# Mutating a nanobody against a Trm112 family protein

The target is a Trm112 family protein from Staphylothermus marinus, possibly one domain of it: MMRYWGIDYIKCIYCSNYPLKLIVLDYVKESIDTAGLEKPLCRNYCGYLNESIQKNKEYPCNECLSIGIREAVLYCDKCNRWYPVINGILQMLRDNKRKESVEKEFLKKWSDKLPKQIVYEGKPFNLSNI

The starting binder is a nanobody (VHH) of 122 residues: DVQLVESGGGSVQAGGSLRLSCAASGRTISDLPLAWFRQAPGKEREFVVAIIQPYGSTSYADSVKGRFTISVDNAKDTVYLQMNSLKPEDTAVYYCAAFPGITRYEEFYQYWGLGTQVTVSS

Residues are numbered sequentially along each chain, not by an antibody scheme. The site spans the target's strand residues K21, I23, V24 and Y27, loop residues including Y45, L49 and N50, and the stretch from D112 to Q117. The binder reaches it mainly through CDR3, with support from CDR2.

All structures and binding effects described here are computed, not measured. Each candidate is built from and compared with the reference, the best design so far.

## F99W/P100E

In CDR3, F99 packs against target I23, K113, L114 and P115, and P100 against target D112 and K113. Replacing both is predicted to be highly damaging. No reliable pose emerges, though a bulkier ring or an acid near target D112 could be responsible.

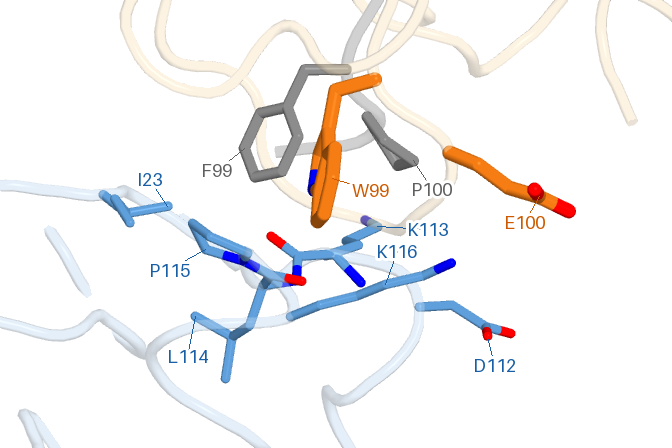
F99W/P100E is overlaid on the earlier pose near target I23 and D112 to K116, with old side chains gray, new ones orange and target residues blue. Dashes in these pictures mark polar contacts in a single prediction; some don't hold up in repeat predictions, and the text doesn't count them.

## T103I/F108L

T103 in CDR3 only grazes target L22 and I23, whereas nearby F108 lies against target K21, I23, Y75, P115 and Q117. The calculation strongly disfavors this pair and cannot place the binder with confidence. Leucine may cover the patch less well than a ring, but its effect is not isolated.

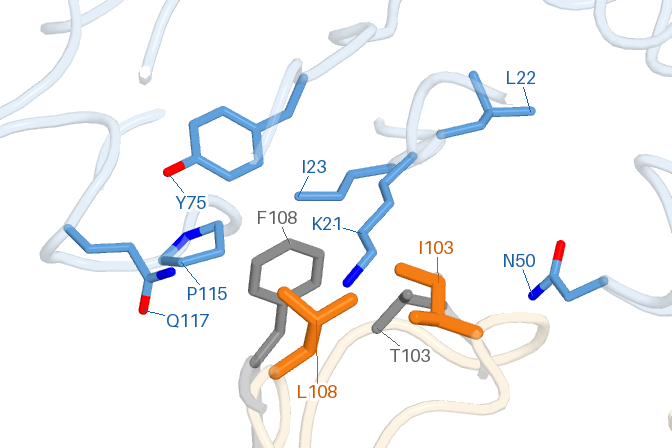
T103I/F108L is overlaid on the earlier pose near target K21, I23, Y75 and P115.

## P100R

This mutation alone replaces the proline resting on target D112 and K113. It is predicted to be helpful, and the candidate becomes the reference. Arginine keeps both contacts. Elsewhere, binder R27 gains a salt bridge to target D112, and binder Y55 packs against and hydrogen-bonds to target Y4. Removing the rigid proline may let the loops settle differently.

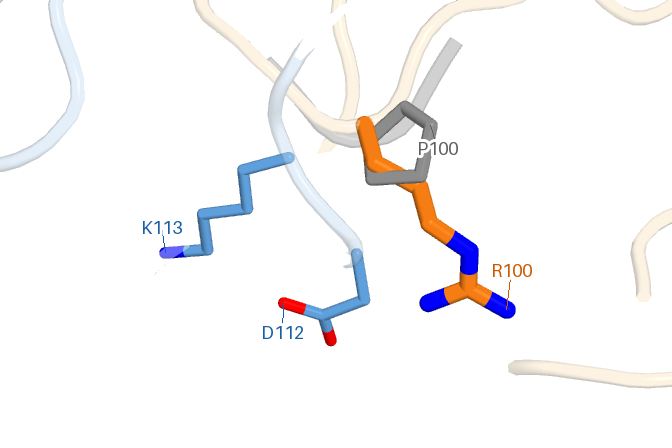
P100R is shown with target D112 and K113.

## F99L/Y105F

F99 occupies the patch between target I23 and P115, while Y105, also in CDR3, packs on target K21 and N50 and hydrogen-bonds to target Y45. The predicted effect is strongly negative, with no dependable pose. Both positions stay hydrophobic, so the missing ring at 99 or hydroxyl at 105 may matter.

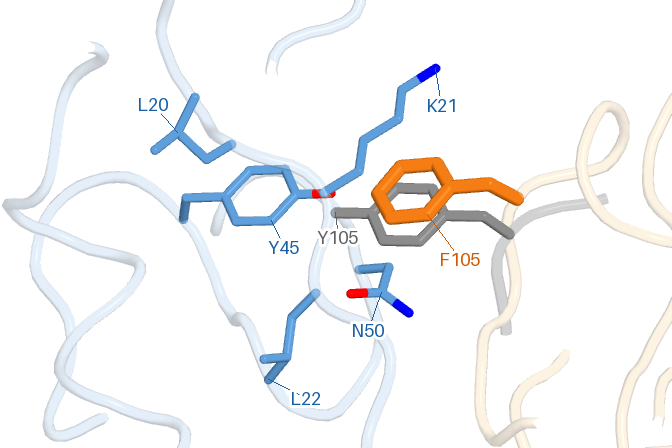
Y105F is shown with target K21, Y45 and N50.

## S57T/F99V/G101A

S57 in CDR2 hydrogen-bonds to target Y48 and E63. In CDR3, F99 covers its hydrophobic patch and G101 forms a backbone hydrogen bond with target K113. Together the mutations are predicted to destabilize the complex greatly, leaving its arrangement uncertain. Valine may underfill the patch, or alanine may restrict the backbone.

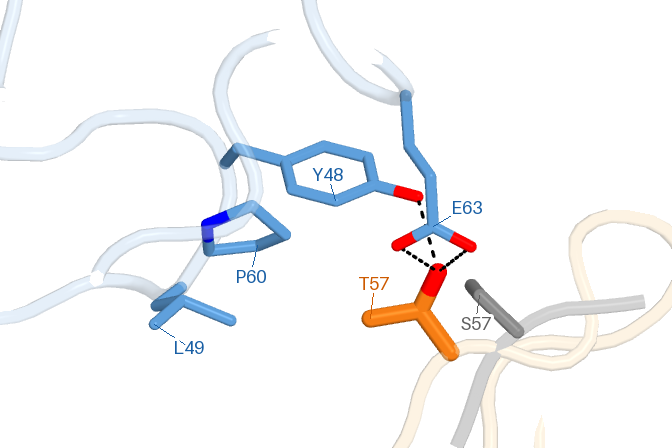
S57T is shown with target Y48 and E63.

## P54E/S57T/Q110E

P54 in CDR2 packs on target Y27 and hydrogen-bonds to it through the backbone, S57 bonds to target Y48 and E63, and Q110 in CDR3 brushes target L114 to K116. This combination is favored by the calculation and is carried forward. E54 still packs on target Y27, T57 packs on target E63, and E110 hydrogen-bonds to the backbone of target K116. Added acids may suit a lysine-rich surface, although no single mutation can be credited. S57T is evidently acceptable in this setting.

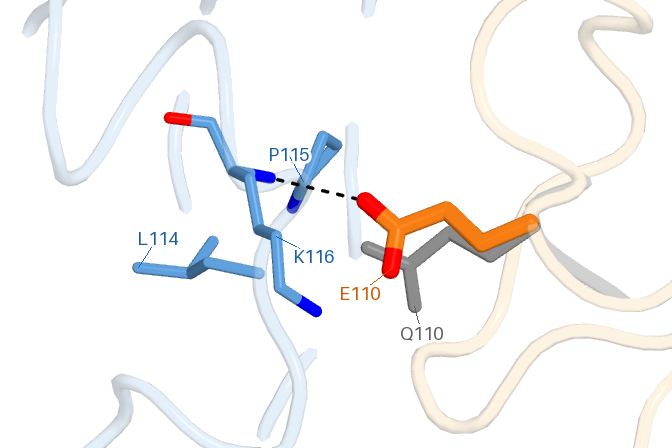
Q110E is shown with target L114, P115 and K116.

## F99L/Y105N/F108E

These CDR3 rings meet the target at K113 to P115 (F99), at K21, Y45 and N50 (Y105), and at K21, I23, Y75 and P115 (F108). Exchanging them is predicted to be very harmful. No credible pose remains, probably because so much aromatic packing surface disappears at once.

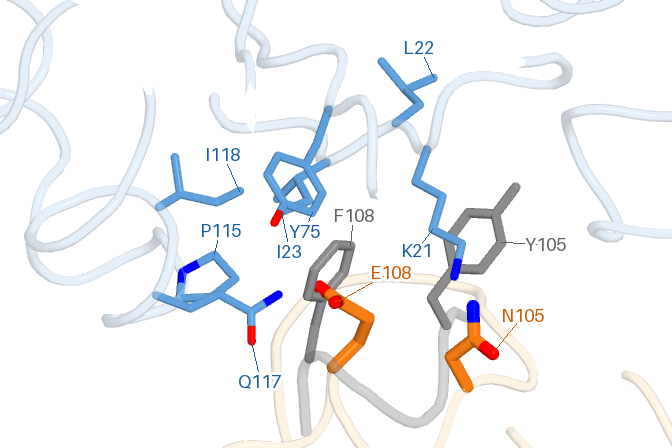
Y105N/F108E is overlaid on the earlier pose near target K21, I23, Y75 and P115.

## P33N/E110Q

P33 in CDR1 has no steady target contact, and E110, which here returns to glutamine, bonds to the backbone of target K116. The pair is predicted to be highly advantageous and gives the new reference.

Q110 keeps that bond, packs on target P115 and hydrogen-bonds to target Q117. Binder E54 and D62 gain salt bridges to target K113 and K57, respectively, and binder F99 regains target I23. N33 also lacks steady contact, so any contribution is presumably indirect, perhaps through loop shape. Because glutamine only grazed the target in earlier designs, the reversion alone may not explain the gain.

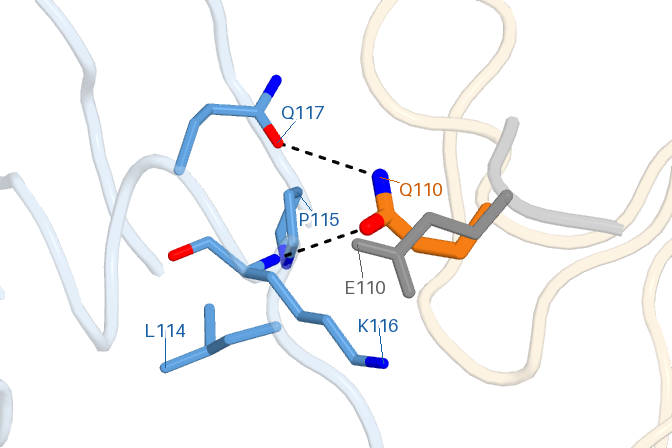
E110Q is shown with target P115, K116 and Q117.

## I102L/R104K/Y105F

Within CDR3, I102 pairs its backbone with target V24 and packs on target V24 and Y27. R104 packs on target Y48 and bonds to its backbone, and Y105 bonds to target Y45. These conservative mutations are predicted to be severely damaging, and the model finds no trustworthy pose. Exact shape and hydrogen-bonding groups may count for more here than general chemical class.

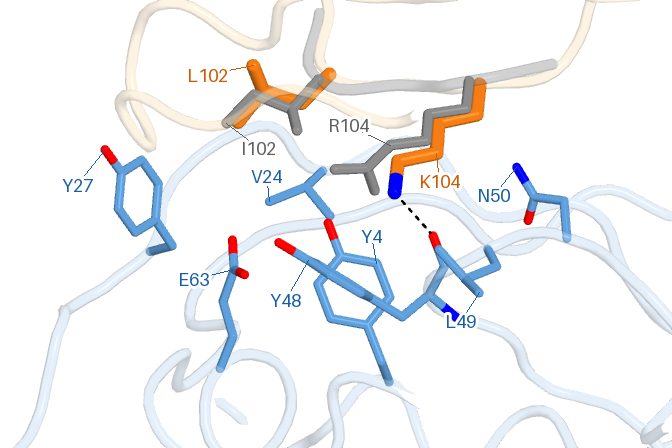
I102L/R104K is shown with target V24, Y27 and Y48.

## S59D

S59 in CDR2 makes only glancing contact with target L49. Aspartate here is strongly disfavored by the calculation. It grazes the same residue, while binder T103 loses its packing on target I23. A charge beside leucine may be costly, but the contacts do not explain so large an effect.

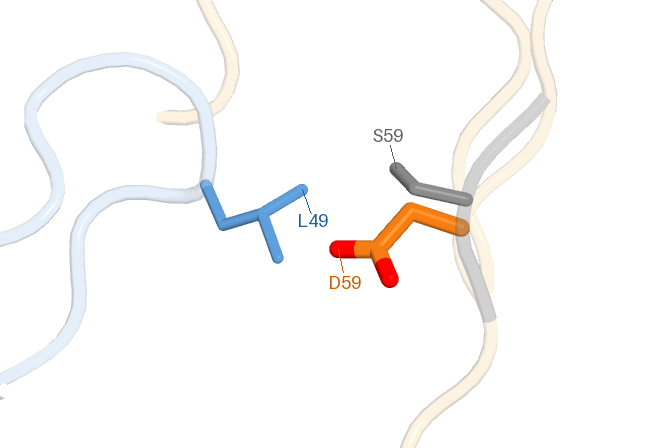
S59D is shown with target L49.

## Y55W/F99W

Y55 in CDR2 packs on target Y4, Y27, K29, Y48 and I67 and hydrogen-bonds to target Y4, while F99 spans target I23 and K113 to P115. Enlarging both rings is predicted to destabilize the complex substantially.

W55 loses the bond to target Y4 and the packing on target K29 and Y48. W99 gains a bond to the backbone of target K113 but leaves target I23 and P115. Binder R27 also loses its salt bridge. The larger rings appear to fit less well, though their effects cannot be separated.

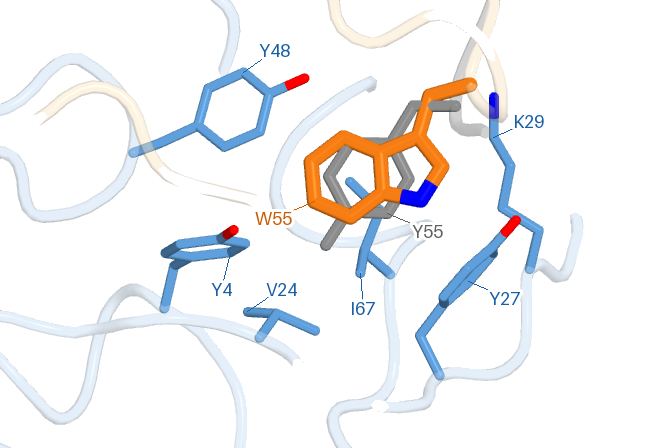
Y55W is shown with target Y4, Y27, K29, Y48 and I67.

## T57Y/T103R/Q110H

T57 rests on target E63, T103 on target I23, and Q110 engages target P115 to Q117. The predicted effect of changing all three is sharply negative. With no reliable pose to inspect, crowding at the former threonines and loss of the glutamine's bonds are both plausible causes.

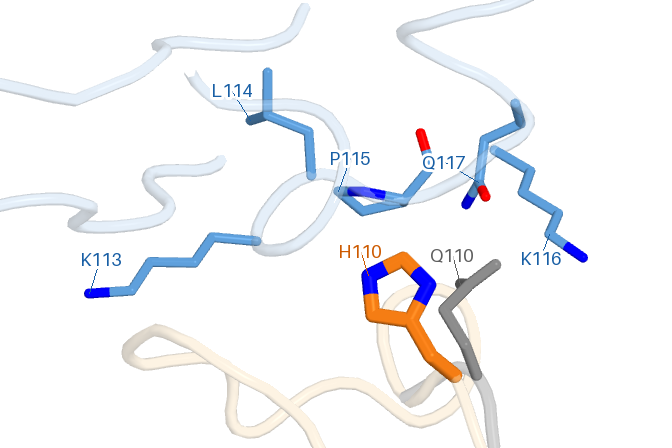
Q110H is overlaid on the earlier pose near target P115, K116 and Q117.

## F99N/Y105Q/E107N

F99 packs between target I23 and P115, and Y105 against target K21 and N50. E107, also in CDR3, forms a salt bridge with target K21, though it sits near the like-charged target D77. Placing amides at these positions is predicted to be very harmful, and the pose becomes uncertain. Lost rings and a lost salt bridge probably outweigh any relief of repulsion.

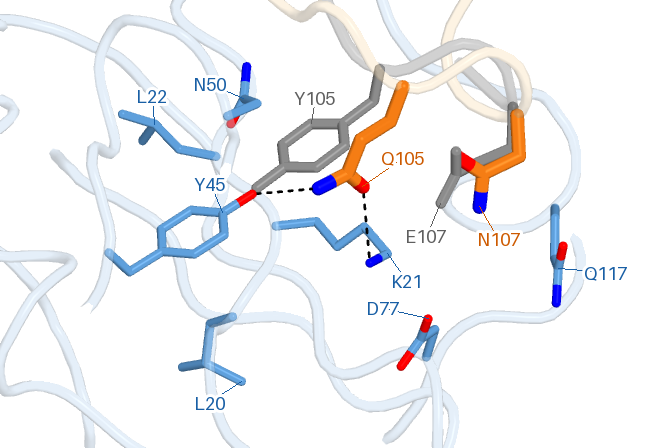
Y105Q/E107N is shown with target K21, Y45, N50 and D77.

## Y55D

The binder's Y55 nestles among target Y4, Y27, K29, Y48 and I67. The calculation heavily disfavors aspartate in its place. D55 touches only target Y27, with which it forms a hydrogen bond. Binder T57 and R104 find new contacts, but binder E54 leaves target Y27 and binder R27 loses its salt bridge. A small acid apparently cannot replace the ring's broad packing.

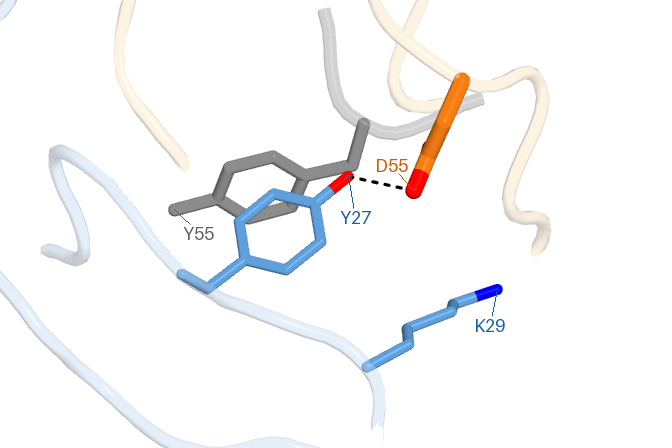
Y55D is shown with target Y27 and K29, the old binder overlaid on the new pose.

## R100H

In the current reference, R100 packs on target D112 and K113 and forms a salt bridge with the former, despite the latter's like charge. Histidine is predicted to be markedly damaging. It keeps the packing but not the salt bridge, and binder F99 and T103 both lose target I23. Arginine's reach and charge may help hold CDR3 in place.

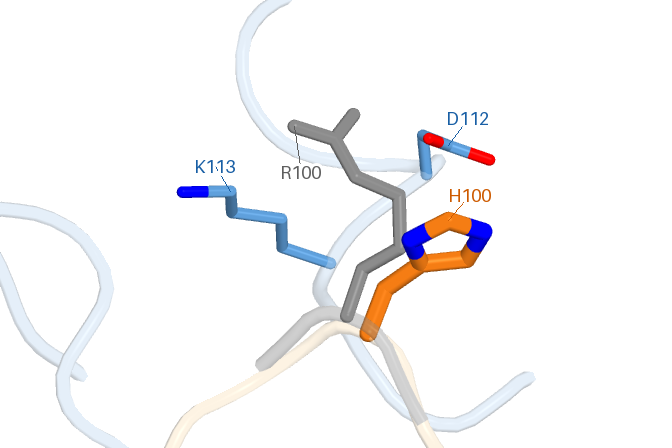
R100H is shown with target D112 and K113.

## Q110D

Q110 packs on target P115 and hydrogen-bonds to target Q117 and the backbone of target K116. Aspartate is predicted to destabilize the complex greatly. D110 has no steady contact. Although binder Y55 and T57 gain hydrogen bonds, binder E54 loses target Y27 and binder R27 loses target D112. Since glutamate could reach target K116, the shorter side chain is a likelier problem than charge alone.

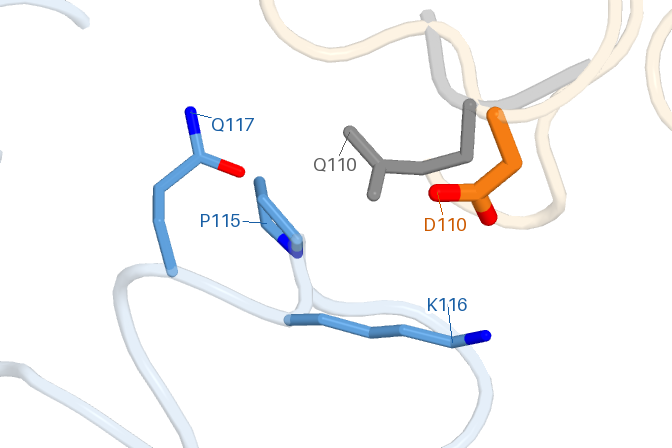
Q110D is shown with target P115, K116 and Q117.

## What the target wants from a binder

The best design carries P33N/P54E/S57T/P100R. It has a confidently modelled interface and is predicted to be far more favorable than the start: DVQLVESGGGSVQAGGSLRLSCAASGRTISDLNLAWFRQAPGKEREFVVAIIQEYGTTSYADSVKGRFTISVDNAKDTVYLQMNSLKPEDTAVYYCAAFRGITRYEEFYQYWGLGTQVTVSS

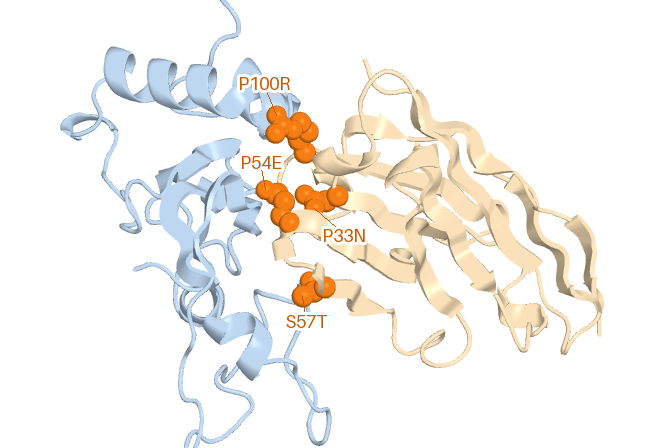
The final complex shows the target in pale blue and the binder in pale orange, with side chains that differ from the start as orange spheres.

The predictions favor an aromatic core, with binder F99 and F108 over target I23 and P115, binder Y105 beside target K21 and Y45, and binder Y55 among target Y4, Y27 and Y48. Binder I102 adds packing and backbone pairing at target V24. Every candidate altering one of these positions is disfavored, but only Y55 is tested alone.

Around that core, the calculations favor long polar side chains: arginine at binder position 100 near target D112, and glutamine at 110 to reach target P115 to Q117. Binder R27, E54, D62 and E107 supply modelled salt bridges to target D112, K113, K57 and K21, respectively.

The predictions argue against aspartate at binder positions 55, 59 and 110 and histidine at 100. They also discourage resizing the core rings or combining even conservative mutations in the middle of CDR3.